# Shaping a helical minibinder against an ArsR family regulator

Let's begin with a glycine. It sits in a short loop between two helices of our target, a DNA-binding transcriptional regulator of the ArsR family from Pseudomonadota, and it is the one residue of the site with no side chain. Around it runs a broad, largely hydrophobic surface, which we approach with a three-helix minibinder of 63 residues.

The target: MEMKTAARALTAIGNESRLLVYRMLIEAGPAGLAAGKLAELAGMPPSSLSFHLKELVHADLLESRQEGRFVIYAAKYQTMTDLIGFLTDNCCGGNPCMPVAEQCCNTQSAPRA

The starting binder: SRRERIEKLIEELMKELPSDMIYEVLETLEWIWFEEMGGGNPEFAREFIRMMREILEELEERS

Every structure and outcome here is a computed prediction, and none comes from an assay.

Our glycine is the target's Gly14. The binder's first helix follows the target from Met3 to Thr11, its second crosses from Gly14 toward Met80 and Ile84, and its third rests on Leu87 and Thr88. Substitutions are always in the binder, and each candidate is built on and compared with the baseline, the best design so far.

## F44V/E47Q/M52Q

The predicted outcome of F44V/E47Q/M52Q is a large loss. In the third helix, Phe44 meets the target's Thr88, Cys91 and Cys97, Met52 meets its Leu87, and Glu47 has no lasting partner. The candidate cannot be placed reliably, so we have no new contacts to read. Shrinking one hydrophobic side chain and making another polar may remove too much support.

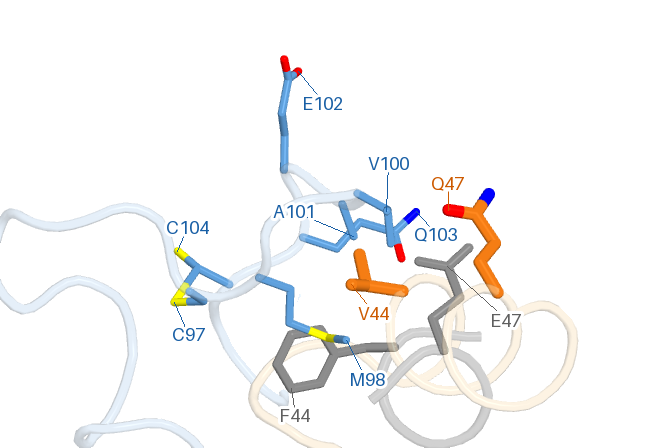
F44V and E47Q, laid onto the earlier pose near the target's Cys97, Met98 and Ala101, with old side chains gray, new ones orange and target residues blue. These views use one predicted model apiece and draw its polar contacts as dashes; some don't hold up in repeat predictions, and the text doesn't count them.

## W33H/M37L

W33H/M37L yields a looser binder in the prediction. Trp33, in the second helix, covers the target's Ile84 and Thr88, while histidine holds on to neither. Leu37 keeps methionine's contact with the target's Met80. The smaller, more polar ring is the likelier culprit.

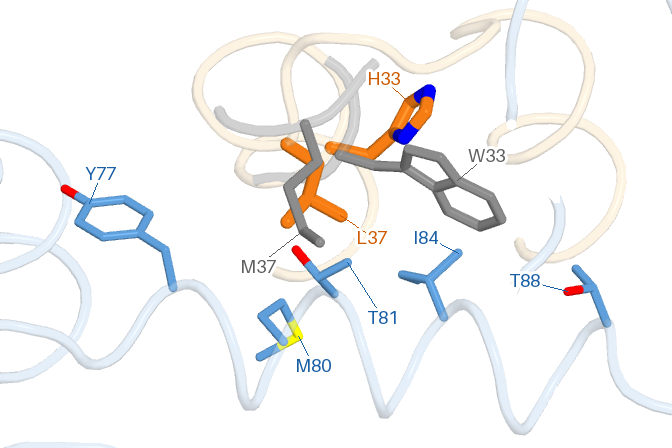
W33H and M37L beside the target's Met80, Ile84 and Thr88.

## L17K/F48M

With L17K/F48M, the binder is predicted to underperform the baseline by a wide margin. Leu17, in the loop after the first helix, lies over the target's Thr11 and Gly14, and Phe48 lies over its Leu87 and Thr88. No dependable pose emerges. Either the new charge or the missing ring could be responsible.

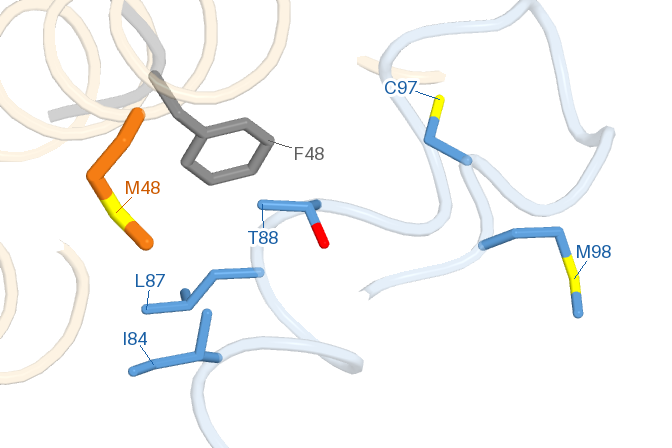
F48M near the target's Ile84, Leu87 and Thr88.

## R2Q/R5K/E16K

Following R2Q/R5K/E16K, we expect the target to be bound better, and this candidate becomes the baseline. All three positions are in the first helix. Gln2 keeps arginine's hydrogen bond to the backbone of the target's Thr88, and Lys16 touches its Thr11 as glutamate does. Lys5 gives up the target's Met3 and Leu87, keeps a hydrogen bond to the Phe86 backbone, and forms a salt bridge with Asp89. That charge pairing may help, but we cannot separate the three substitutions.

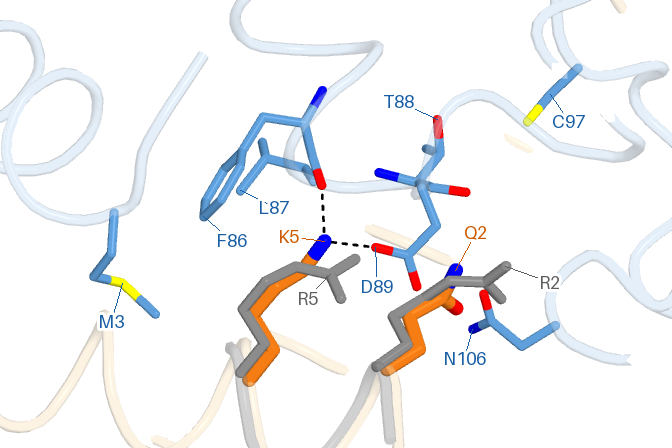
R2Q and R5K beside the target's Phe86, Thr88 and Asp89.

## I6M/L17N

The computed outcome of I6M/L17N is a steep loss. In the first helix, Met6 only grazes the target's Leu87, where isoleucine sits snugly. Asn17 hydrogen-bonds to the target's Thr11 but leaves Gly14. Perhaps a hydrogen bond that water could equally supply is poor payment for lost hydrophobic cover.

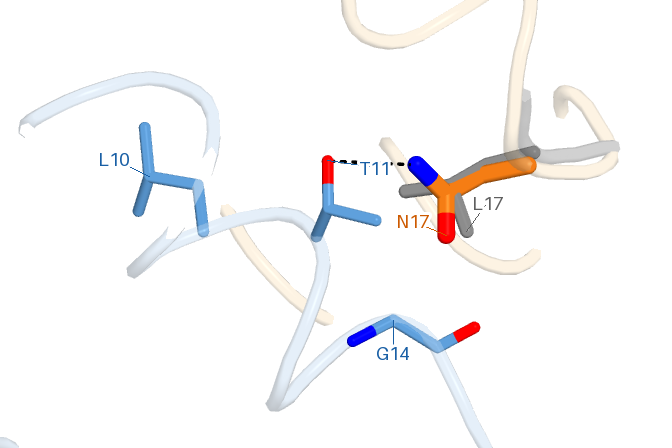
L17N beside the target's Leu10, Thr11 and Gly14.

## L17M/W31L

L17M/W31L yields a predicted binder about equivalent to the baseline, which we keep. Met17 covers the target's Thr11 and Gly14 as leucine does. In the second helix, Leu31 loses tryptophan's contacts with the target's Arg23, Ile26 and Glu27. That largely polar patch apparently contributes less than the large ring would suggest.

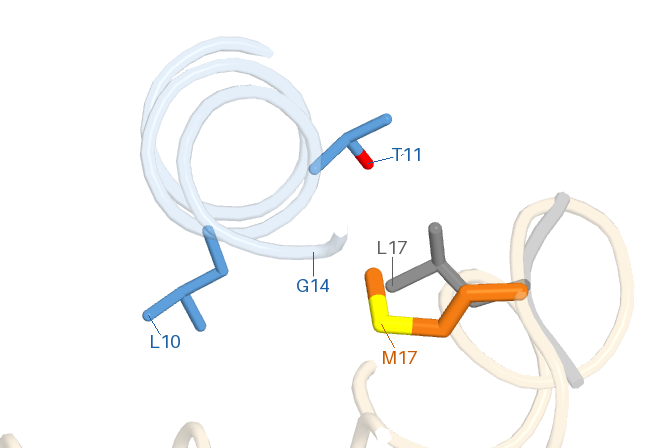
L17M beside the target's Leu10, Thr11 and Gly14.

## I32F/M37W

With I32F/M37W, the modelled binder underperforms the baseline. Both second-helix positions grow. Phe32 keeps the target's Ile26 and Met80, and trades Tyr22 for Tyr77 and Ile84. Met37 by now touches the target's Met80, Thr81 and Ile84, and tryptophan leaves Met80 while reaching Pro96 and Pro111. The rings may simply fit less well than the side chains they replace.

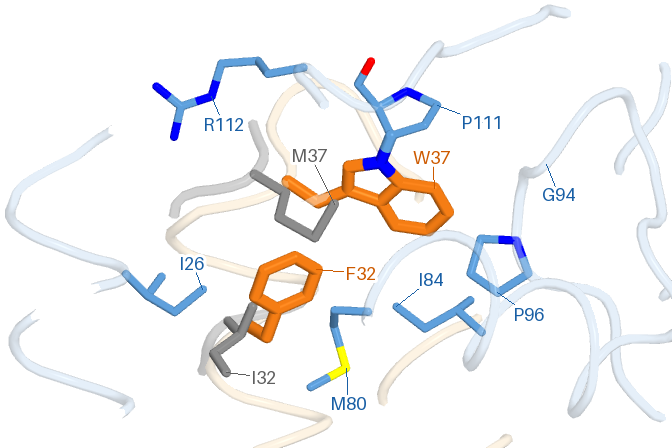
I32F and M37W among the target's Ile26, Met80, Ile84, Pro96 and Pro111.

## K5L/L13V/E36I

Following K5L/L13V/E36I, the target is predicted to be bound about as well as before, so the baseline stays. Leu5 rests on the target's Met3 and Phe86, without lysine's hydrogen bond or salt bridge. Val13, in the first helix, keeps the target's Ala7 and Leu10. Ile36, in the second, moves from the target's Ile26 to Tyr77 and Met80. Either the salt bridge is dispensable or the new hydrophobic contacts compensate.

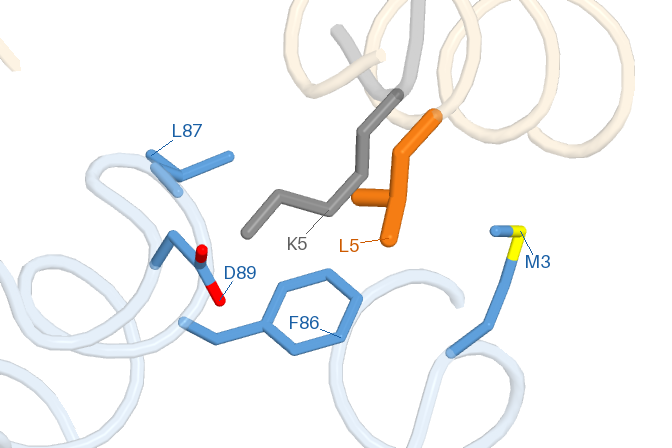
K5L beside the target's Met3, Phe86 and Asp89.

## M21K/E24S

The outcome of M21K/E24S is a predicted loss. Early in the second helix, Met21 lies along the target's Gly14, Asn15 and Glu16, whereas lysine only brushes Gly14. Ser24 drops glutamate's faint contact with the target's Leu19. I suspect an uncharged side chain settles better against this loop, though serine's weaker helix preference could also matter.

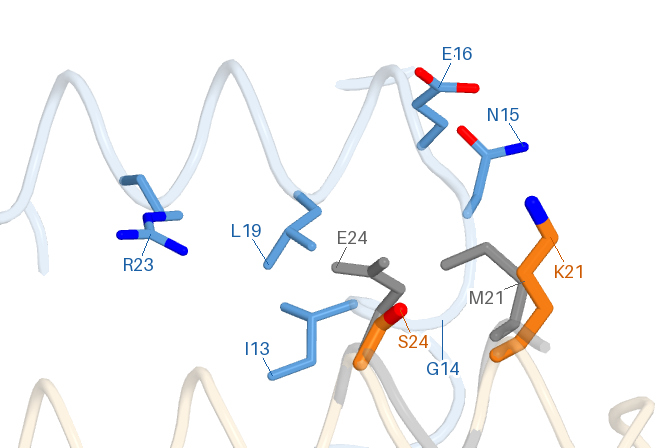
M21K and E24S near the target's Gly14, Asn15, Glu16 and Leu19.

## L13I/F44W

L13I/F44W yields a binder computed to be looser. Ile13 keeps leucine's partners, the target's Ala7 and Leu10. Trp44 leaves the target's Thr88 and Cys97 for Ile84 and Pro99, and the binder's Trp33 shifts from Thr88 to Leu87. The larger ring may be disturbing how the binder covers Thr88.

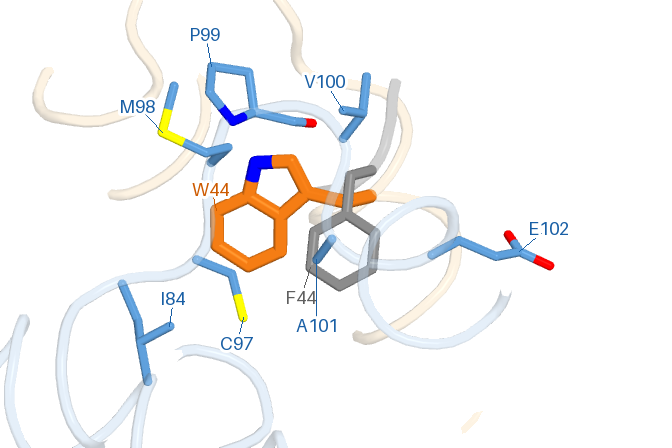
F44W near the target's Ile84, Cys97, Pro99 and Ala101.

## W33H/M37L

When we assess W33H/M37L on the present baseline, the binder is predicted to underperform it. His33 loses the target's Thr88 and hardly reaches Ile84, while Leu37 leaves Met80 and only skims Thr81 and Ile84. We have now seen this pair falter in two backgrounds, with histidine uncovering the same patch each time.

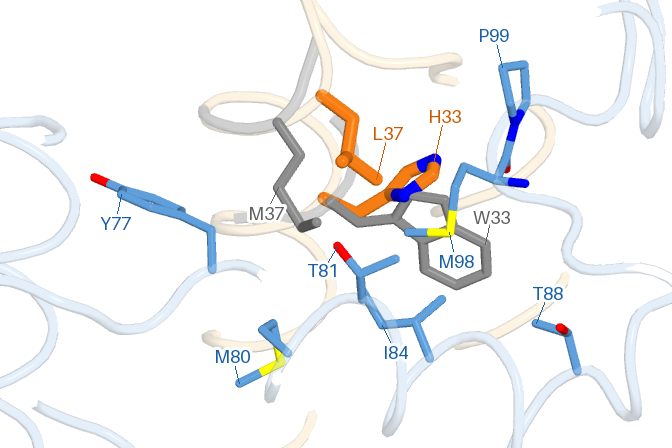
W33H and M37L beside the target's Thr81, Ile84 and Thr88.

## L17G/E36I/M37W

Following L17G/E36I/M37W, we expect the target to be bound far worse. Gly17 has no side chain to lay over the target's Thr11 and Gly14, and it makes the loop more flexible. Ile36 again finds the target's Tyr77 and Met80, while Trp37 touches Ile84 and Cys104 and makes a backbone hydrogen bond to Asn106. The whole pose shifts, so blame is hard to assign.

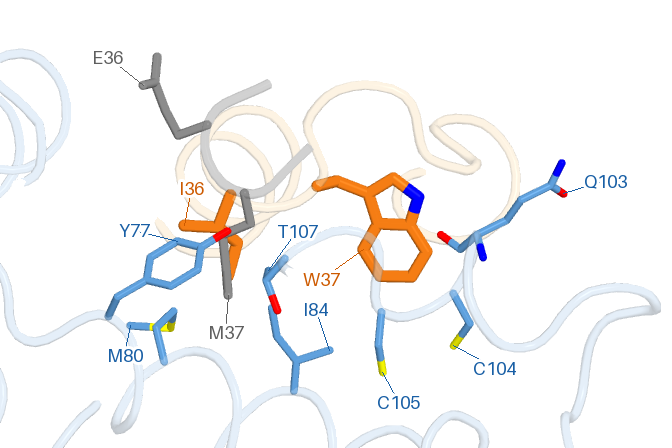
E36I and M37W near the target's Tyr77, Met80, Ile84 and Cys104.

## M37L/F48Q

The modelled outcome of M37L/F48Q is a loss. Leu37 exchanges methionine's partners for the target's Tyr77. Gln48 keeps the target's Thr88 but loses Leu87, plausibly because an amide is a poor stand-in for an aromatic ring against leucine.

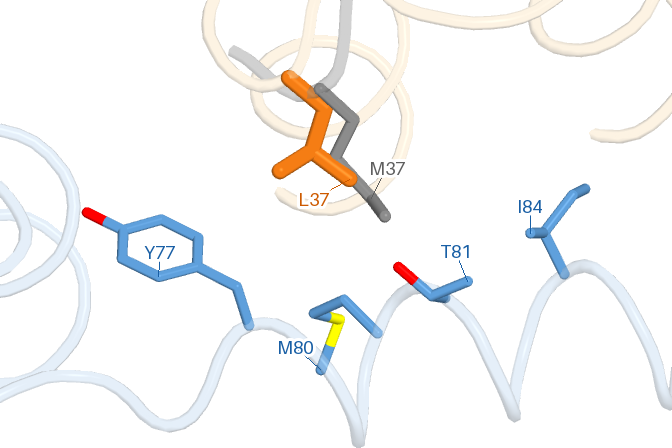
M37L beside the target's Tyr77, Met80, Thr81 and Ile84.

## E24D/E47D

E24D/E47D yields a binder predicted to match the baseline, and we do not carry it forward. Both side chains shorten but keep their charge. Asp24 grazes the target's Leu19 as glutamate does, and Asp47 loses a marginal contact with its Ala101. These positions seem peripheral.

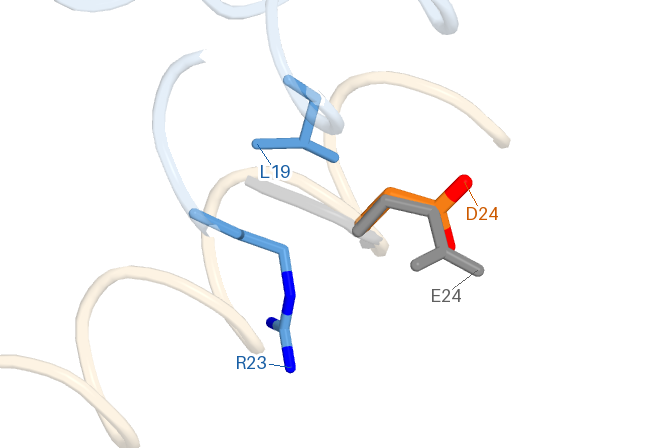
E24D near the target's Leu19 and Arg23.

## K8F/L17V

With K8F/L17V, the computed binder performs much like the baseline, which remains in place. Phe8, in the first helix, meets the target's Met3 just as lysine does. Val17 still covers the target's Thr11 and Gly14, so a smaller hydrophobic side chain appears sufficient there.

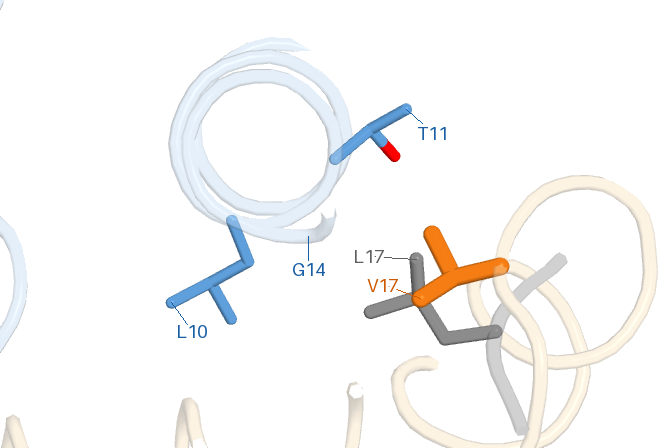
L17V beside the target's Leu10, Thr11 and Gly14.

## W33H/F48Q

Following W33H/F48Q, the target is predicted to be bound worse. His33 loses the target's Thr88 and scarcely meets Ile84, and Gln48 again lets go of Leu87. Two aromatic anchors give way to smaller, polar groups, which probably leaves this hydrophobic stretch poorly covered.

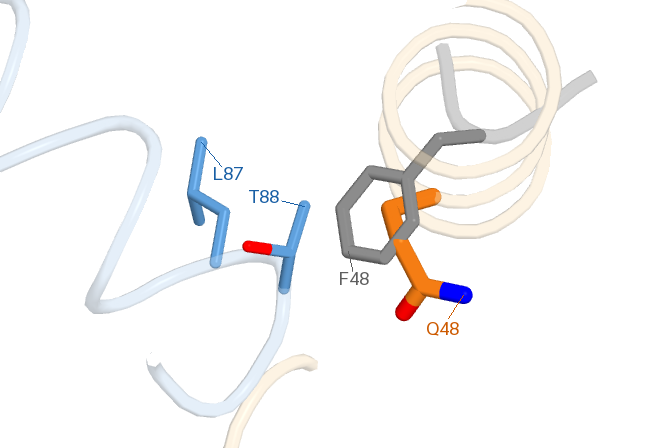
F48Q beside the target's Leu87 and Thr88.

## L13F/L17I

The predicted outcome of L13F/L17I is a large loss. Phe13 keeps the target's Ala7 and Leu10, and Ile17 keeps Thr11 and Gly14, so their own contacts do not explain it. Nearby, the binder's Leu9, Lys16 and Val25 lose the target's Ala6, Thr11 and Leu10, respectively. The ring may be wedging the surfaces apart, though we never see it alone.

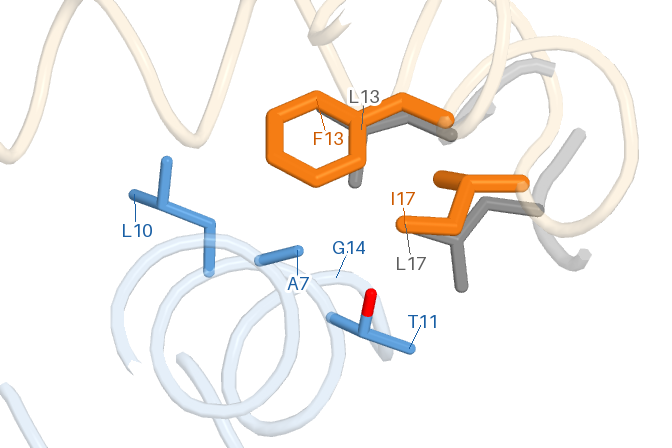
L13F and L17I beside the target's Ala7, Leu10, Thr11 and Gly14.

## E12I/M37L

E12I/M37L yields a tighter binder in the prediction and becomes the baseline. Glu12, in the first helix, has no steady partner, whereas isoleucine reaches the target's Met3. Leu37 leaves the target's Met80, Thr81 and Ile84 for Tyr77. Since M37L also appears in weaker candidates, the new hydrophobic contact at position 12 is a tempting explanation, but neither substitution is tested alone.

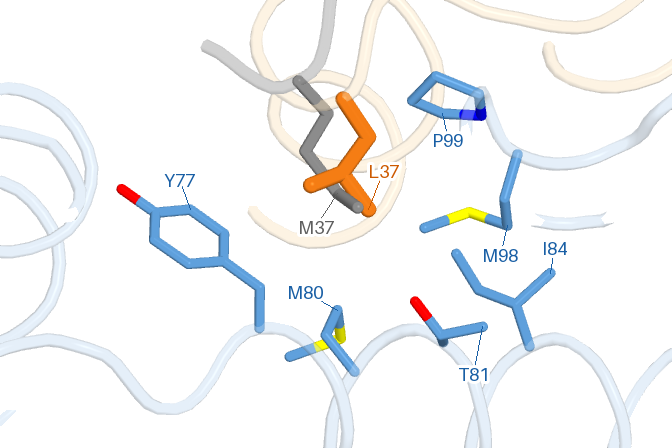
M37L near the target's Tyr77, Met80, Thr81 and Ile84.

## What this target wants

The best design carries R2Q/R5K/E12I/E16K/M37L. It is predicted to bind better than the start, with a confidently modelled interface.

The final binder: SQREKIEKLIEILMKKLPSDMIYEVLETLEWIWFEELGGGNPEFAREFIRMMREILEELEERS

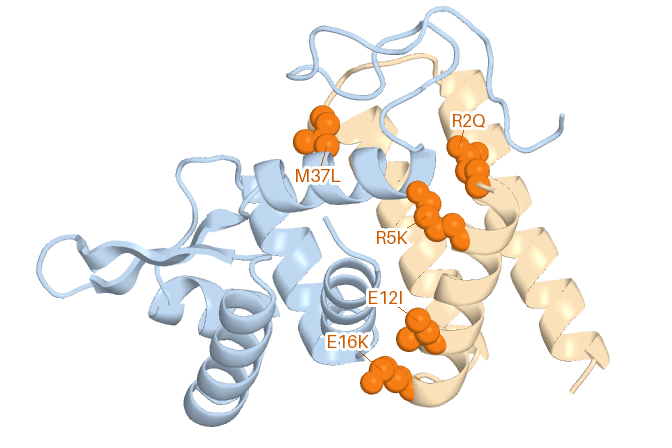
The final complex, with the target pale blue, the binder pale orange and the side chains that differ from the start as orange spheres.

Remembering that substitutions always come in groups, we can say that the predictions favor hydrophobic cover in two regions. Over the target's Ile84, Leu87 and Thr88, they favor the binder's Trp33 and Phe48, supported by Ile6 and Met52. From the target's Ala7 to our glycine, they favor leucine or valine at binder position 13, leucine, methionine or valine at 17, and methionine at 21.

Around these regions, the best prediction has Ile12 against the target's Met3, Ile32 against Tyr22, Ile26 and Met80, Leu37 against Tyr77, and Phe44 toward the target's tail. The binder's Gln2 and Lys5 supply polar contacts to the target's Phe86 and Thr88 backbones and to Asp89. Binder positions 5, 8, 24, 31, 36 and 47 look more forgiving.

The predictions argue against polar or charged side chains at binder positions 17, 21, 33 and 48, against glycine at 17, and against added aromatic bulk at 13, 32, 37 and 44. They favor keeping the hydrophobic patches covered with side chains that fit the room available.